Antibody Fv variants against Bacillus cereus Mini-ribonuclease 3

The Fv covers a mostly helical face of Mini-ribonuclease 3. The light chain sits over a hydrophobic patch rimmed by charged side chains, while the heavy chain lies across a short loop and a helix rich in acidic residues. The structures and binding effects described here, however plausible, are computed rather than measured.

Target sequence: MIDAKQLNSLALAYMGDAVYEQYIRYHLLQKGKVRPNQLHRLGTSFVSAKAQAKVVYHLLETAFLTEEEEAVLRRGRNANSGTVPKNTDVQTYRHSTAFEALIGYHHLLNNRERLDEIVYKAIAVLEEQEGGTSS

Starting Fv: VH: QVQLVQSGAEVKKPGASVKVSCKGSGYTFKFSYDHWVRQAPGQRLEWIGEIRPRTGSTKYNQKFKGRVTLTVDISASTAYMELSSLRSEDTAVYYCARIDLLSPTLDIIWGQGTLVTVSS VL: DVVMTQSPLSLPVTPGEPASISCRSSQSLESLMGAYRLNWYLQKPGQSPQLLIYGASKRASGVPDRFSGSGSGTDFTLKISRVEAEDVGVYYCMQILHNPHTFGQGTKVEIK

This is the structural model for those sequences.
Amino acid sequence: MIDAKQLNSLALAYMGDAVYEQYIRYHLLQKGKVRPNQLHRLGTSFVSAKAQAKVVYHLLETAFLTEEEEAVLRRGRNANSGTVPKNTDVQTYRHSTAFEALIGYHHLLNNRERLDEIVYKAIAVLEEQEGGTSS
Amino acid sequence: QVQLVQSGAEVKKPGASVKVSCKGSGYTFKFSYDHWVRQAPGQRLEWIGEIRPRTGSTKYNQKFKGRVTLTVDISASTAYMELSSLRSEDTAVYYCARIDLLSPTLDIIWGQGTLVTVSS
Amino acid sequence: DVVMTQSPLSLPVTPGEPASISCRSSQSLESLMGAYRLNWYLQKPGQSPQLLIYGASKRASGVPDRFSGSGSGTDFTLKISRVEAEDVGVYYCMQILHNPHTFGQGTKVEIK
């Protein structure tokens, strides 16, 4: 058994990246998106560092998260000091790592219902912005 | 338009209890959370507490500690606030406010308010 | 408890003119990552409160763009660029970062 509360934030984010991607891929297939160009383009709009940072900001503004979850975010944000991916500003990268750590945290604790709540919220936030910005 | 209906006005004596209900129309109640707020005559709004229907998790304003209990009935899309050991200072309009956790923005739906009058 | 102080408490306005309401908190309302947990509500006469602004600056769904919010730290402002007759009522700021959540005293906006 993995003790998620003892894992470092980068390890949580490592797992959270894969878990979140799985949710997004399933979501796109449910919507009938099956053409490769379409899947790639739309998938990026959910999993990119910029998209994840937008989600985190919204969750914080609206008091969506518990104190425990905010602590996970803080650790994840603080753990990303170092190499920043090309074409991504430092704050965006730190926020995206925080989001992925939160996803990994709940996944490894088997908090399935809360994980669903967070991911469905992320999808809802990003689909609202996609409709307004991608035209 | 209004999707939350609260129970009717109540008149209570000091020391009694009151239970106010807040019923929603049939959207996904388990993916929401409810706040309770009151407004005494001529006074500012005052937050009482919150409950998350899916988990039953609650958070209360310490001012009401021991006197307030928030509960939900998910199958009925209904939240309840019970306030005990009533005092004349508890005379107020009580509101429920429900937040849809799945909304892409912050959407808050308010009940119409329930007047609770505490008088001897 | 975090004290929220609004100014002015009474604001008579002429339709078509701008209005500005100040809200000051006794503690910072900055959450993690620079997010602010400050909401603005309007309570029209005889009605329940309605959300205008969340996150200090984000308009709630259906709120006209004549309403705008700004501020940081402990100082926040709601502006109405051109007041309309339907904007009368009592405006409240509310902090949702600290337990208990607390409201300002209210600012009564009325047509003079």
């Amino acid at each position: 058994m993995i003790d998620a509360k003892q894992l470092n934030s980068l390890a949580l984010a490592y797992m959270g990246d894969a878990v979140y991607e799985q949710y997004i891929r399933y979501h796109l297939l449910q919507k009938g998106k099956v053409r490769p160009n379409q899947l790639h383009r739309l998938g990026t709009s959910f999993v990119s560092a910029k998209a994840q940072a937008k989600v985190v900001y919204h969750l914080l503004e609206t008091a969506f998260l518990t104190e425990e979850e905010e602590a996970v975010l803080r650790r994840g944000r603080n753990a990303n000091s170092g190499t920043v991916p090309k074409n991504t500003d430092v704050q965006t990268y730190r926020h995206s790592t925080a989001f992925e750590a939160l996803i990994g945290y709940h996944h490894l604790l088997n908090n399935r219902e809360r994980l669903d709540e967070i991911v469905y919220k992320a999808i809802a936030v990003l689909e609202e912005q996609e409709g307004g910005t991608s035209s | 338009q209004v999707q939350l209906v609260q129970s009717g006005a109540e008149v209570k004596k000091p020391g009694a209890s009151v239970k106010v209900s807040c019923k929603g129309s049939g959207y996904t109640f388990k993916f929401s959370y409810d706040h309770w707020v009151r407004q005494a005559p001529g006074q500012r709004l005052e937050w009482i507490g919150e409950i998350r229907p899916r988990t039953g998790s609650t958070k209360y304003n310490q001012k009401f500690k021991g006197r307030v209990t928030l509960t939900v009935d998910i199958s009925a899309s209904t939240a309840y606030m019970e306030l005990s050991s009533l005092r004349s200072e508890d005379t107020a309009v009580y509101y429920c406010a429900r937040i849809d956790l799945l909304s892409p923005t912050l959407d808050i739906i308010w009940g119409q308010g329930t007047l609770v009058t505490v008088s001897s | 408890d975090v004290v929220m102080t609004q100014s002015p408490l009474s604001l008579p306005v002429t339709p078509g003119e701008p209005a500005s309401i100040s809200c000051r908190s006794s503690q910072s309302l900055e959450s993690l990552m620079g997010a602010y947990r400050l909401n603005w509500y309007l309570q029209k006469p005889g009605q329940s409160p309605q959300l205008l602004i969340y996150g200090a600056s984000k308009r709630a769904s259906g709120v006209p763009d004549r309403f705008s919010g700004s501020g940081s730290g402990t100082d926040f402002t709601l502006k109405i660029s051109r007041v309309e007759a339907e904007d009368v009522g009592v405006y409240y700021c509310m902090q949702i970062l600290h337990n208990p959540h607390t409201f300002g005293q209210g600012t009564k906006v009325e047509i003079k």

Numbering is sequential along each chain. Fv residues are marked heavy or light, and unmarked residues belong to the target. Each mutant is built on and compared with the reference, the best design so far, and its swaps are kept only where stated.

The light M33L + light R37A + heavy Y33F mutant is expected to lose affinity. Light R37, in CDR-L1, forms a salt bridge with E70, hydrogen-bonds to the L60 backbone and rests on A63, none of which alanine does. Leucine at light 33 gains Y57 but gives up L73 and R77, while heavy 33 stays marginal. Either set of losses could contribute.

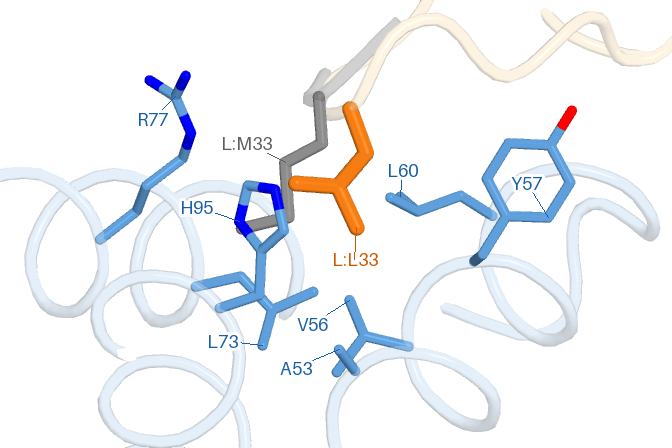
Light M33L near V56, L60 and H95, with the old side chain gray, the new one orange and target residues blue. Only one of the repeated predictions is pictured each time, with dashes for its possible hydrogen bonds; the text goes by what most predictions agree on, which may be fewer bonds.

The predicted effect of light S31Y + light R37T + light Y54H on binding is strongly negative. In the reference, light S31 grazes L60 and E70, both partners of light R37, and framework residue light Y54 leans on T62. The mutant cannot be placed reliably, so its contacts are unknown.

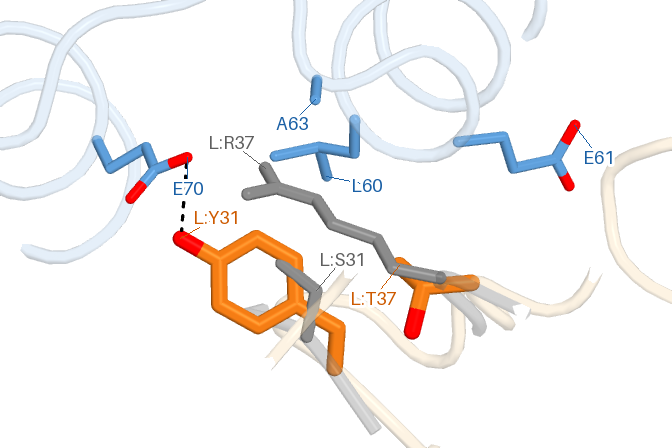
Light R37T and light S31Y beside L60, E61, A63 and E70.

For heavy L102Q + light M33F + light R37H, modelled binding is far weaker than that of the reference. The swaps alter a contact with Y120, the packing around V56 and L60, and the E70 salt bridge all at once. Without a dependable pose, the cause stays open.

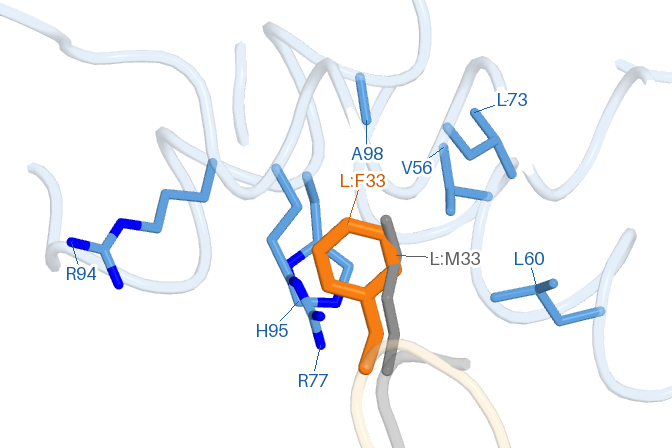
Light M33F among V56, L60, R77 and H95.

Light L32V, compared with the reference, probably reduces predicted affinity. Leucine spans L60, L73 and R74, whereas valine reaches only R74. Both are nonpolar, which suggests that side-chain length matters here.

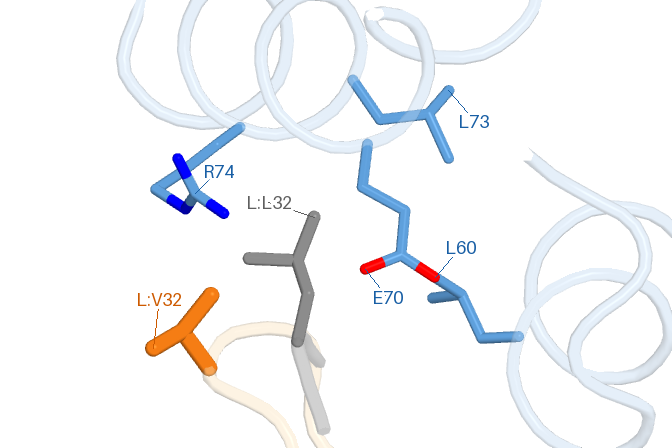
Light L32V beside L60, L73 and R74.

The light Y36Q mutant is expected to gain affinity, and it becomes the reference. Tyrosine only brushes E61 and glutamine has no lasting partner on the target, so direct contacts do not explain the gain.

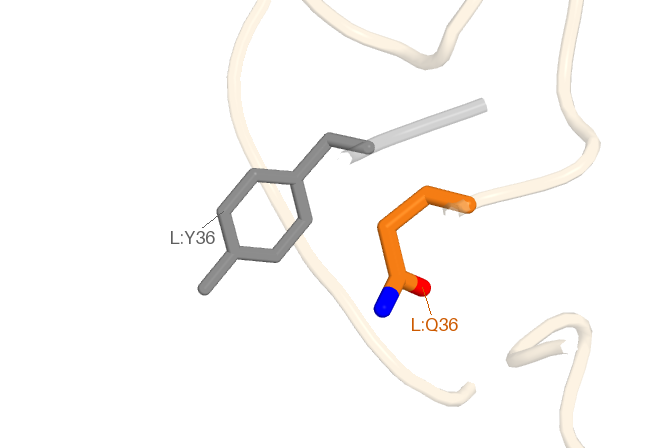
Light Y36Q, with no target residue near enough to draw.

The predicted effect of heavy L101I + light M33F + light R37V is slightly positive, and all three swaps enter the reference. Methionine at light 33 lies along L60, E70, L73, R74 and R77, while phenylalanine settles among V56, R77, R94, H95 and A98, whose nonpolar and flat surfaces plausibly suit a ring. Light L32 regains L60 and L73. Valine at light 37 trades the arginine's polar bonds for packing against E61, and heavy 101 keeps F64 and E117. No single swap can be credited.

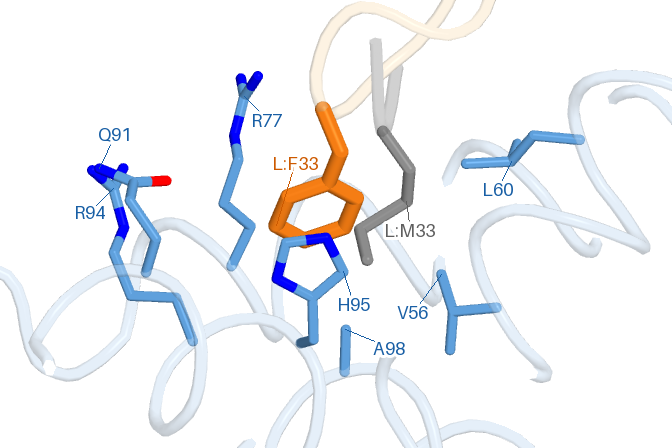
Light M33F among V56, R77, R94, H95 and A98, with the old binder laid onto the new pose.

For light L32V + light F33Q + light V37T, modelled binding is far weaker than that of the reference. No trustworthy pose emerges. Three nonpolar CDR-L1 residues, whose partners include L73, V56 and E61, become shorter or more polar, which may undermine the loop's packing.

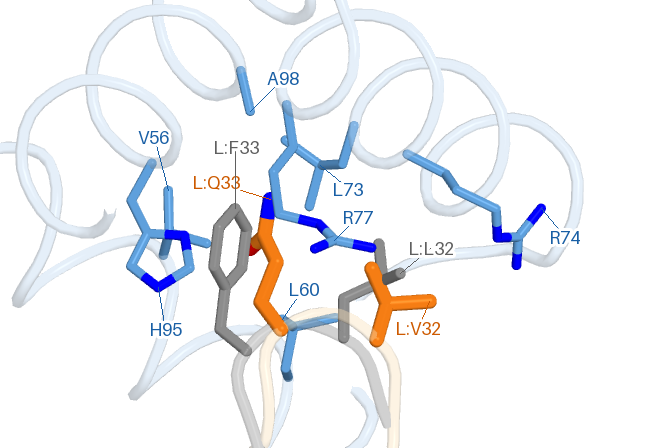
Light F33Q and light L32V near V56, L60, L73 and H95.

Heavy R52K is predicted to reduce affinity slightly. This CDR-H2 arginine hydrogen-bonds to the F64 backbone. Lysine loses that bond yet still holds a positive charge near R114, so it seems to keep the repulsion without the compensation.

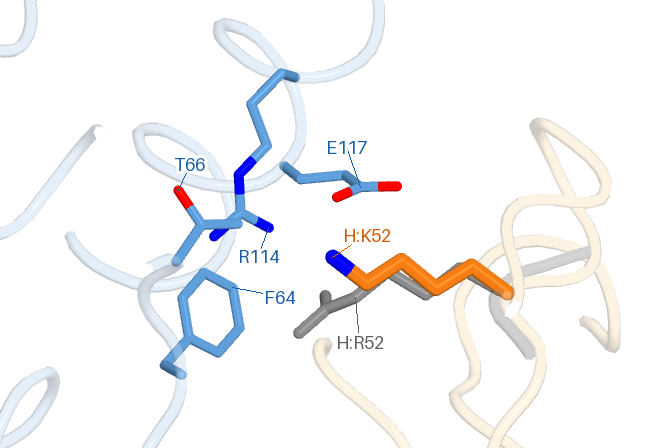
Heavy R52K beside F64, R114 and E117.

The heavy F31I + light K58R mutant is expected to keep about the affinity of the reference. Heavy 31 loses its contact with Y120, while arginine at light 58 retains the E61 salt bridge and adds packing there. The two changes may be minor, or they may cancel.

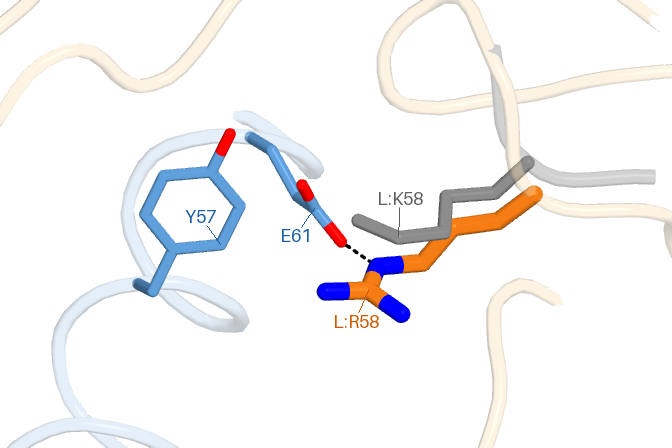
Light K58R beside Y57 and E61.

The predicted effect of heavy R54L + heavy I99E + light F33L is neutral. Leucine at heavy 54 forfeits salt bridges to E113 and D116 but still lies against E113 and E117, and heavy E99 only skims F64. Leucine at light 33 keeps V56 and H95 and exchanges the ring's other partners for Y57 and L60, apparently an adequate way to cover this patch.

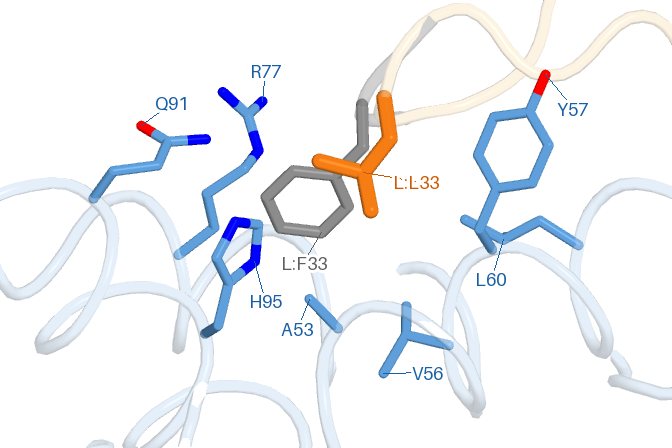
Light F33L among V56, Y57, L60 and H95.

For light F33Q, modelled binding is weaker than that of the reference. Glutamine touches V56, L60 and H95 but not R77, R94 or A98, and light L32 slips off L73. Leucine is tolerated with similar contacts, so the likely cost is placing a polar amide against nonpolar surface.

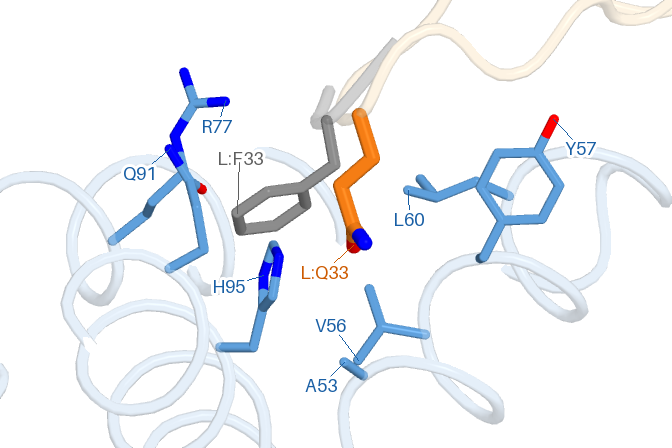
Light F33Q among V56, L60, R77 and H95.

Light F33L + light Q36V + light I96L is predicted to preserve affinity. Leucine at light 33 covers V56, L60, R77 and H95, though not R94 or A98, again suggesting that a ring is optional. Light 36 remains at the fringe, and light 96 meets A63 with either side chain.

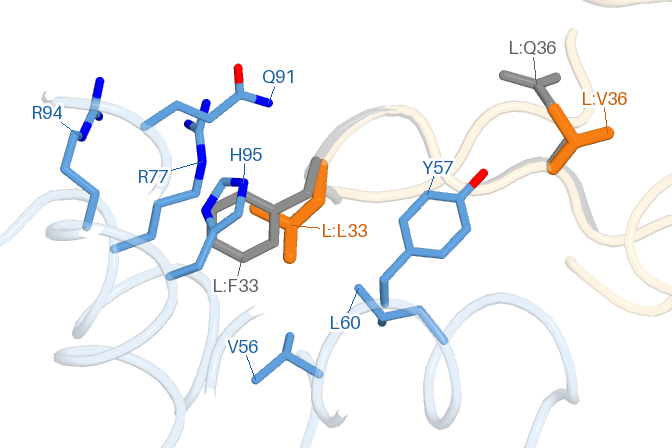
Light F33L and light Q36V near V56, Y57, L60 and H95.

The heavy T55R + light F33T mutant is expected to lose much of its affinity. Threonine, small and polar, picks up Y57 and L60 but loses R77, R94 and A98. Heavy 55 stays in glancing contact, now with a positive charge near R114. Poorer packing at light 33 would echo the glutamine result, but either swap may contribute.

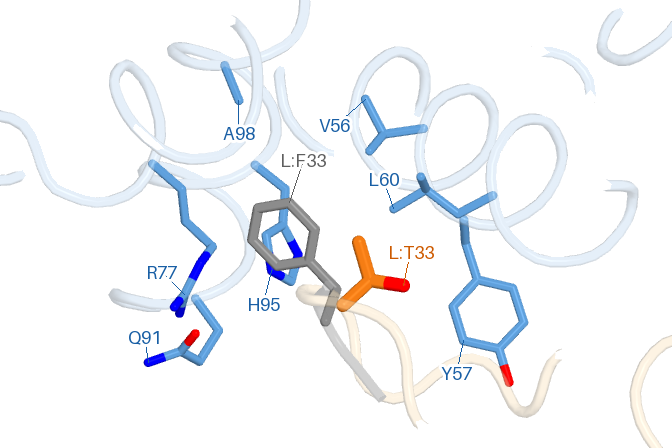
Light F33T among V56, Y57, L60 and H95.

The predicted effect of heavy T55A + heavy S103Y + light V37Y is strongly negative. In the reference, heavy T55 is peripheral, heavy S103 in CDR-H3 bonds to K121 through its backbone, and light V37 sits against E61. The tyrosines may be too bulky, though there is no reliable pose to confirm it.

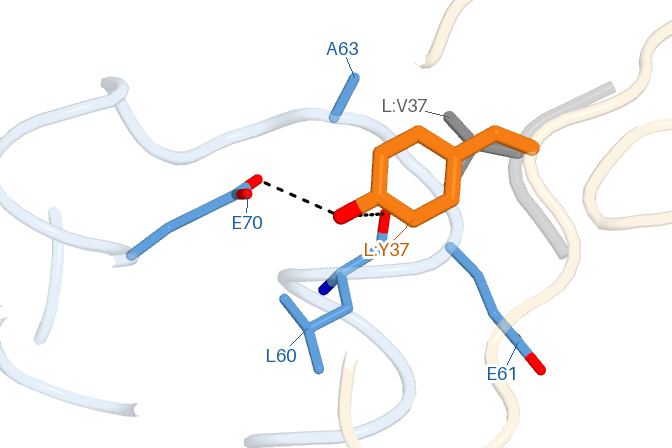
Light V37Y beside L60, E61, A63 and E70.

For heavy G56L + light L97K, modelled binding is stronger than that of the reference, and both swaps are carried forward. Neither position touches the target consistently before or after, so their contacts offer no explanation. An indirect effect on loop shape or charge is possible.

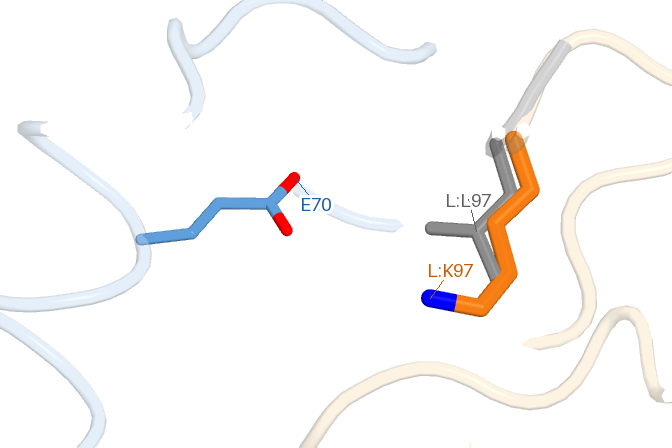
Light L97K with E70.

Heavy R54L + light Q36N, compared with the new reference, is predicted to preserve affinity. Heavy 54 loses salt bridges to E113, D116 and E117 and a bond to the E113 backbone, but its packing remains. Heavy R52 now pairs with E117, which may compensate, and exposed salt bridges often add little because water competes for the charges. Light 36 stays peripheral.

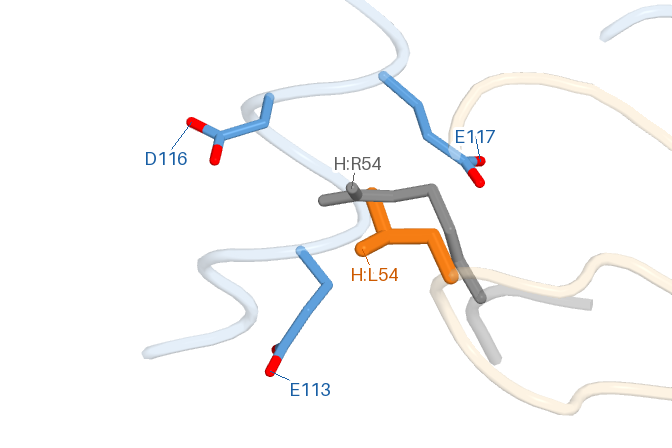
Heavy R54L beside E113, D116 and E117.

The heavy I101L + light F33M mutant is expected to lose affinity. Heavy 101 keeps F64 and E117, while methionine exchanges R77, R94 and A98 for Y57 and L60. Leucine is tolerated at light 33 with the same partners, so contacts alone do not explain the drop. Methionine's flexibility may cost something, as may the heavy swap.

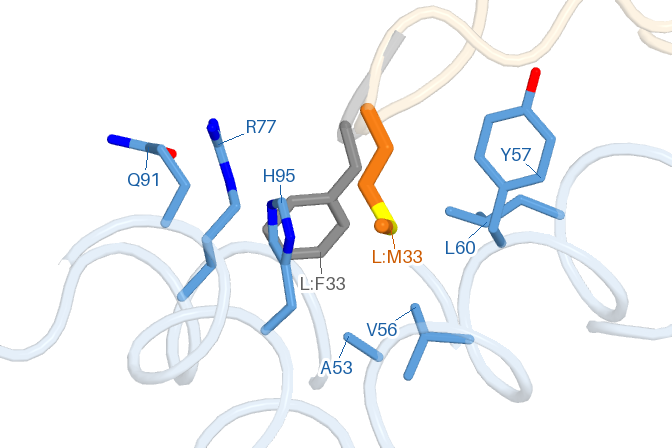
Light F33M among V56, Y57, L60 and H95.

The predicted effect of heavy S103D + light Y54H + light K58E is strongly negative. Glutamate at light 58 replaces the salt-bridge partner of E61 with a charge likely to repel it, and the other swaps alter residues that meet K121 and T62. The pose is too uncertain to separate these effects.

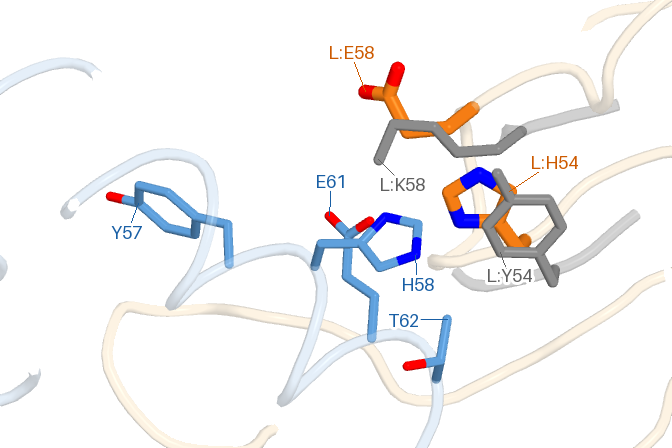
Light Y54H and light K58E near Y57, H58, E61 and T62.

For light L32Y + light V37K + light Y54A, modelled binding is far weaker than that of the reference. The swaps add bulk where leucine fits against L60, L73 and R74, put a long charged side chain by E61, and remove the ring on T62. Disrupted packing is plausible, but no credible pose is available to show it.

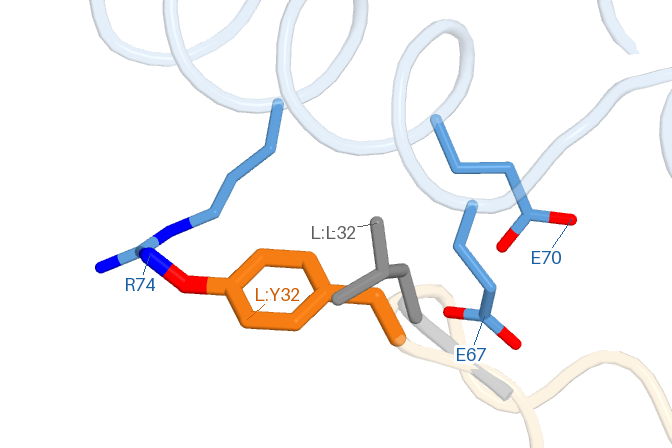
Light L32Y near E67, E70 and R74, with the old binder laid onto the new pose.

The best design overall carries heavy G56L + heavy L101I + light M33F + light Y36Q + light R37V + light L97K, and its predicted binding is far better than that of the starting Fv.

Final Fv: VH: QVQLVQSGAEVKKPGASVKVSCKGSGYTFKFSYDHWVRQAPGQRLEWIGEIRPRTLSTKYNQKFKGRVTLTVDISASTAYMELSSLRSEDTAVYYCARIDILSPTLDIIWGQGTLVTVSS VL: DVVMTQSPLSLPVTPGEPASISCRSSQSLESLFGAQVLNWYLQKPGQSPQLLIYGASKRASGVPDRFSGSGSGTDFTLKISRVEAEDVGVYYCMQIKHNPHTFGQGTKVEIK

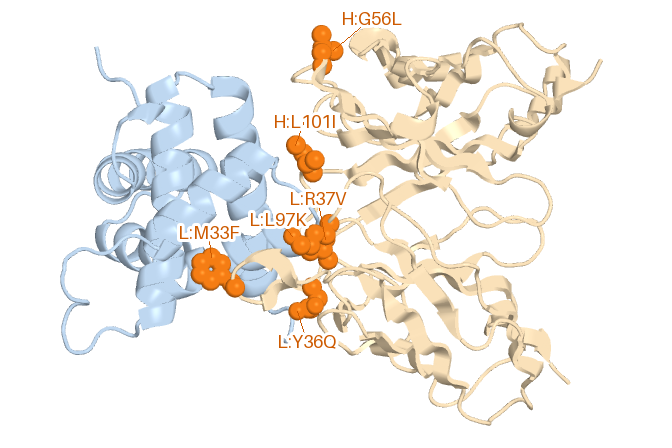
The whole final complex, with the target pale blue, the binder pale orange and side chains that differ from the start as orange spheres.

The predictions favor a nonpolar CDR-L1 over the target's hydrophobic patch. That means phenylalanine or leucine at light 33 against V56 and H95, and probably leucine at light 32 across L60, L73 and R74. Valine serves at light 37 in that setting. The favored designs also keep light Y54 on T62 and a positive residue at light 58 facing E61, although neither is tested alone. Away from the main contacts, the predictions prefer glutamine to tyrosine at light 36 and favor heavy L56 and light K97 as a pair.

On the heavy side, they slightly prefer arginine to lysine at heavy 52, by the F64 backbone, and retain a CDR-H3 with heavy I101 against F64 and backbone bonds to K121. Heavy 54 appears to accept leucine as readily as arginine, despite its acidic surroundings. The predictions argue against polar side chains at light 33 and, on the evidence of combined swaps only, against tyrosine at light 31, light 32, light 37 or heavy 103, replacement of light Y54, and a negative charge at light 58 or heavy 103.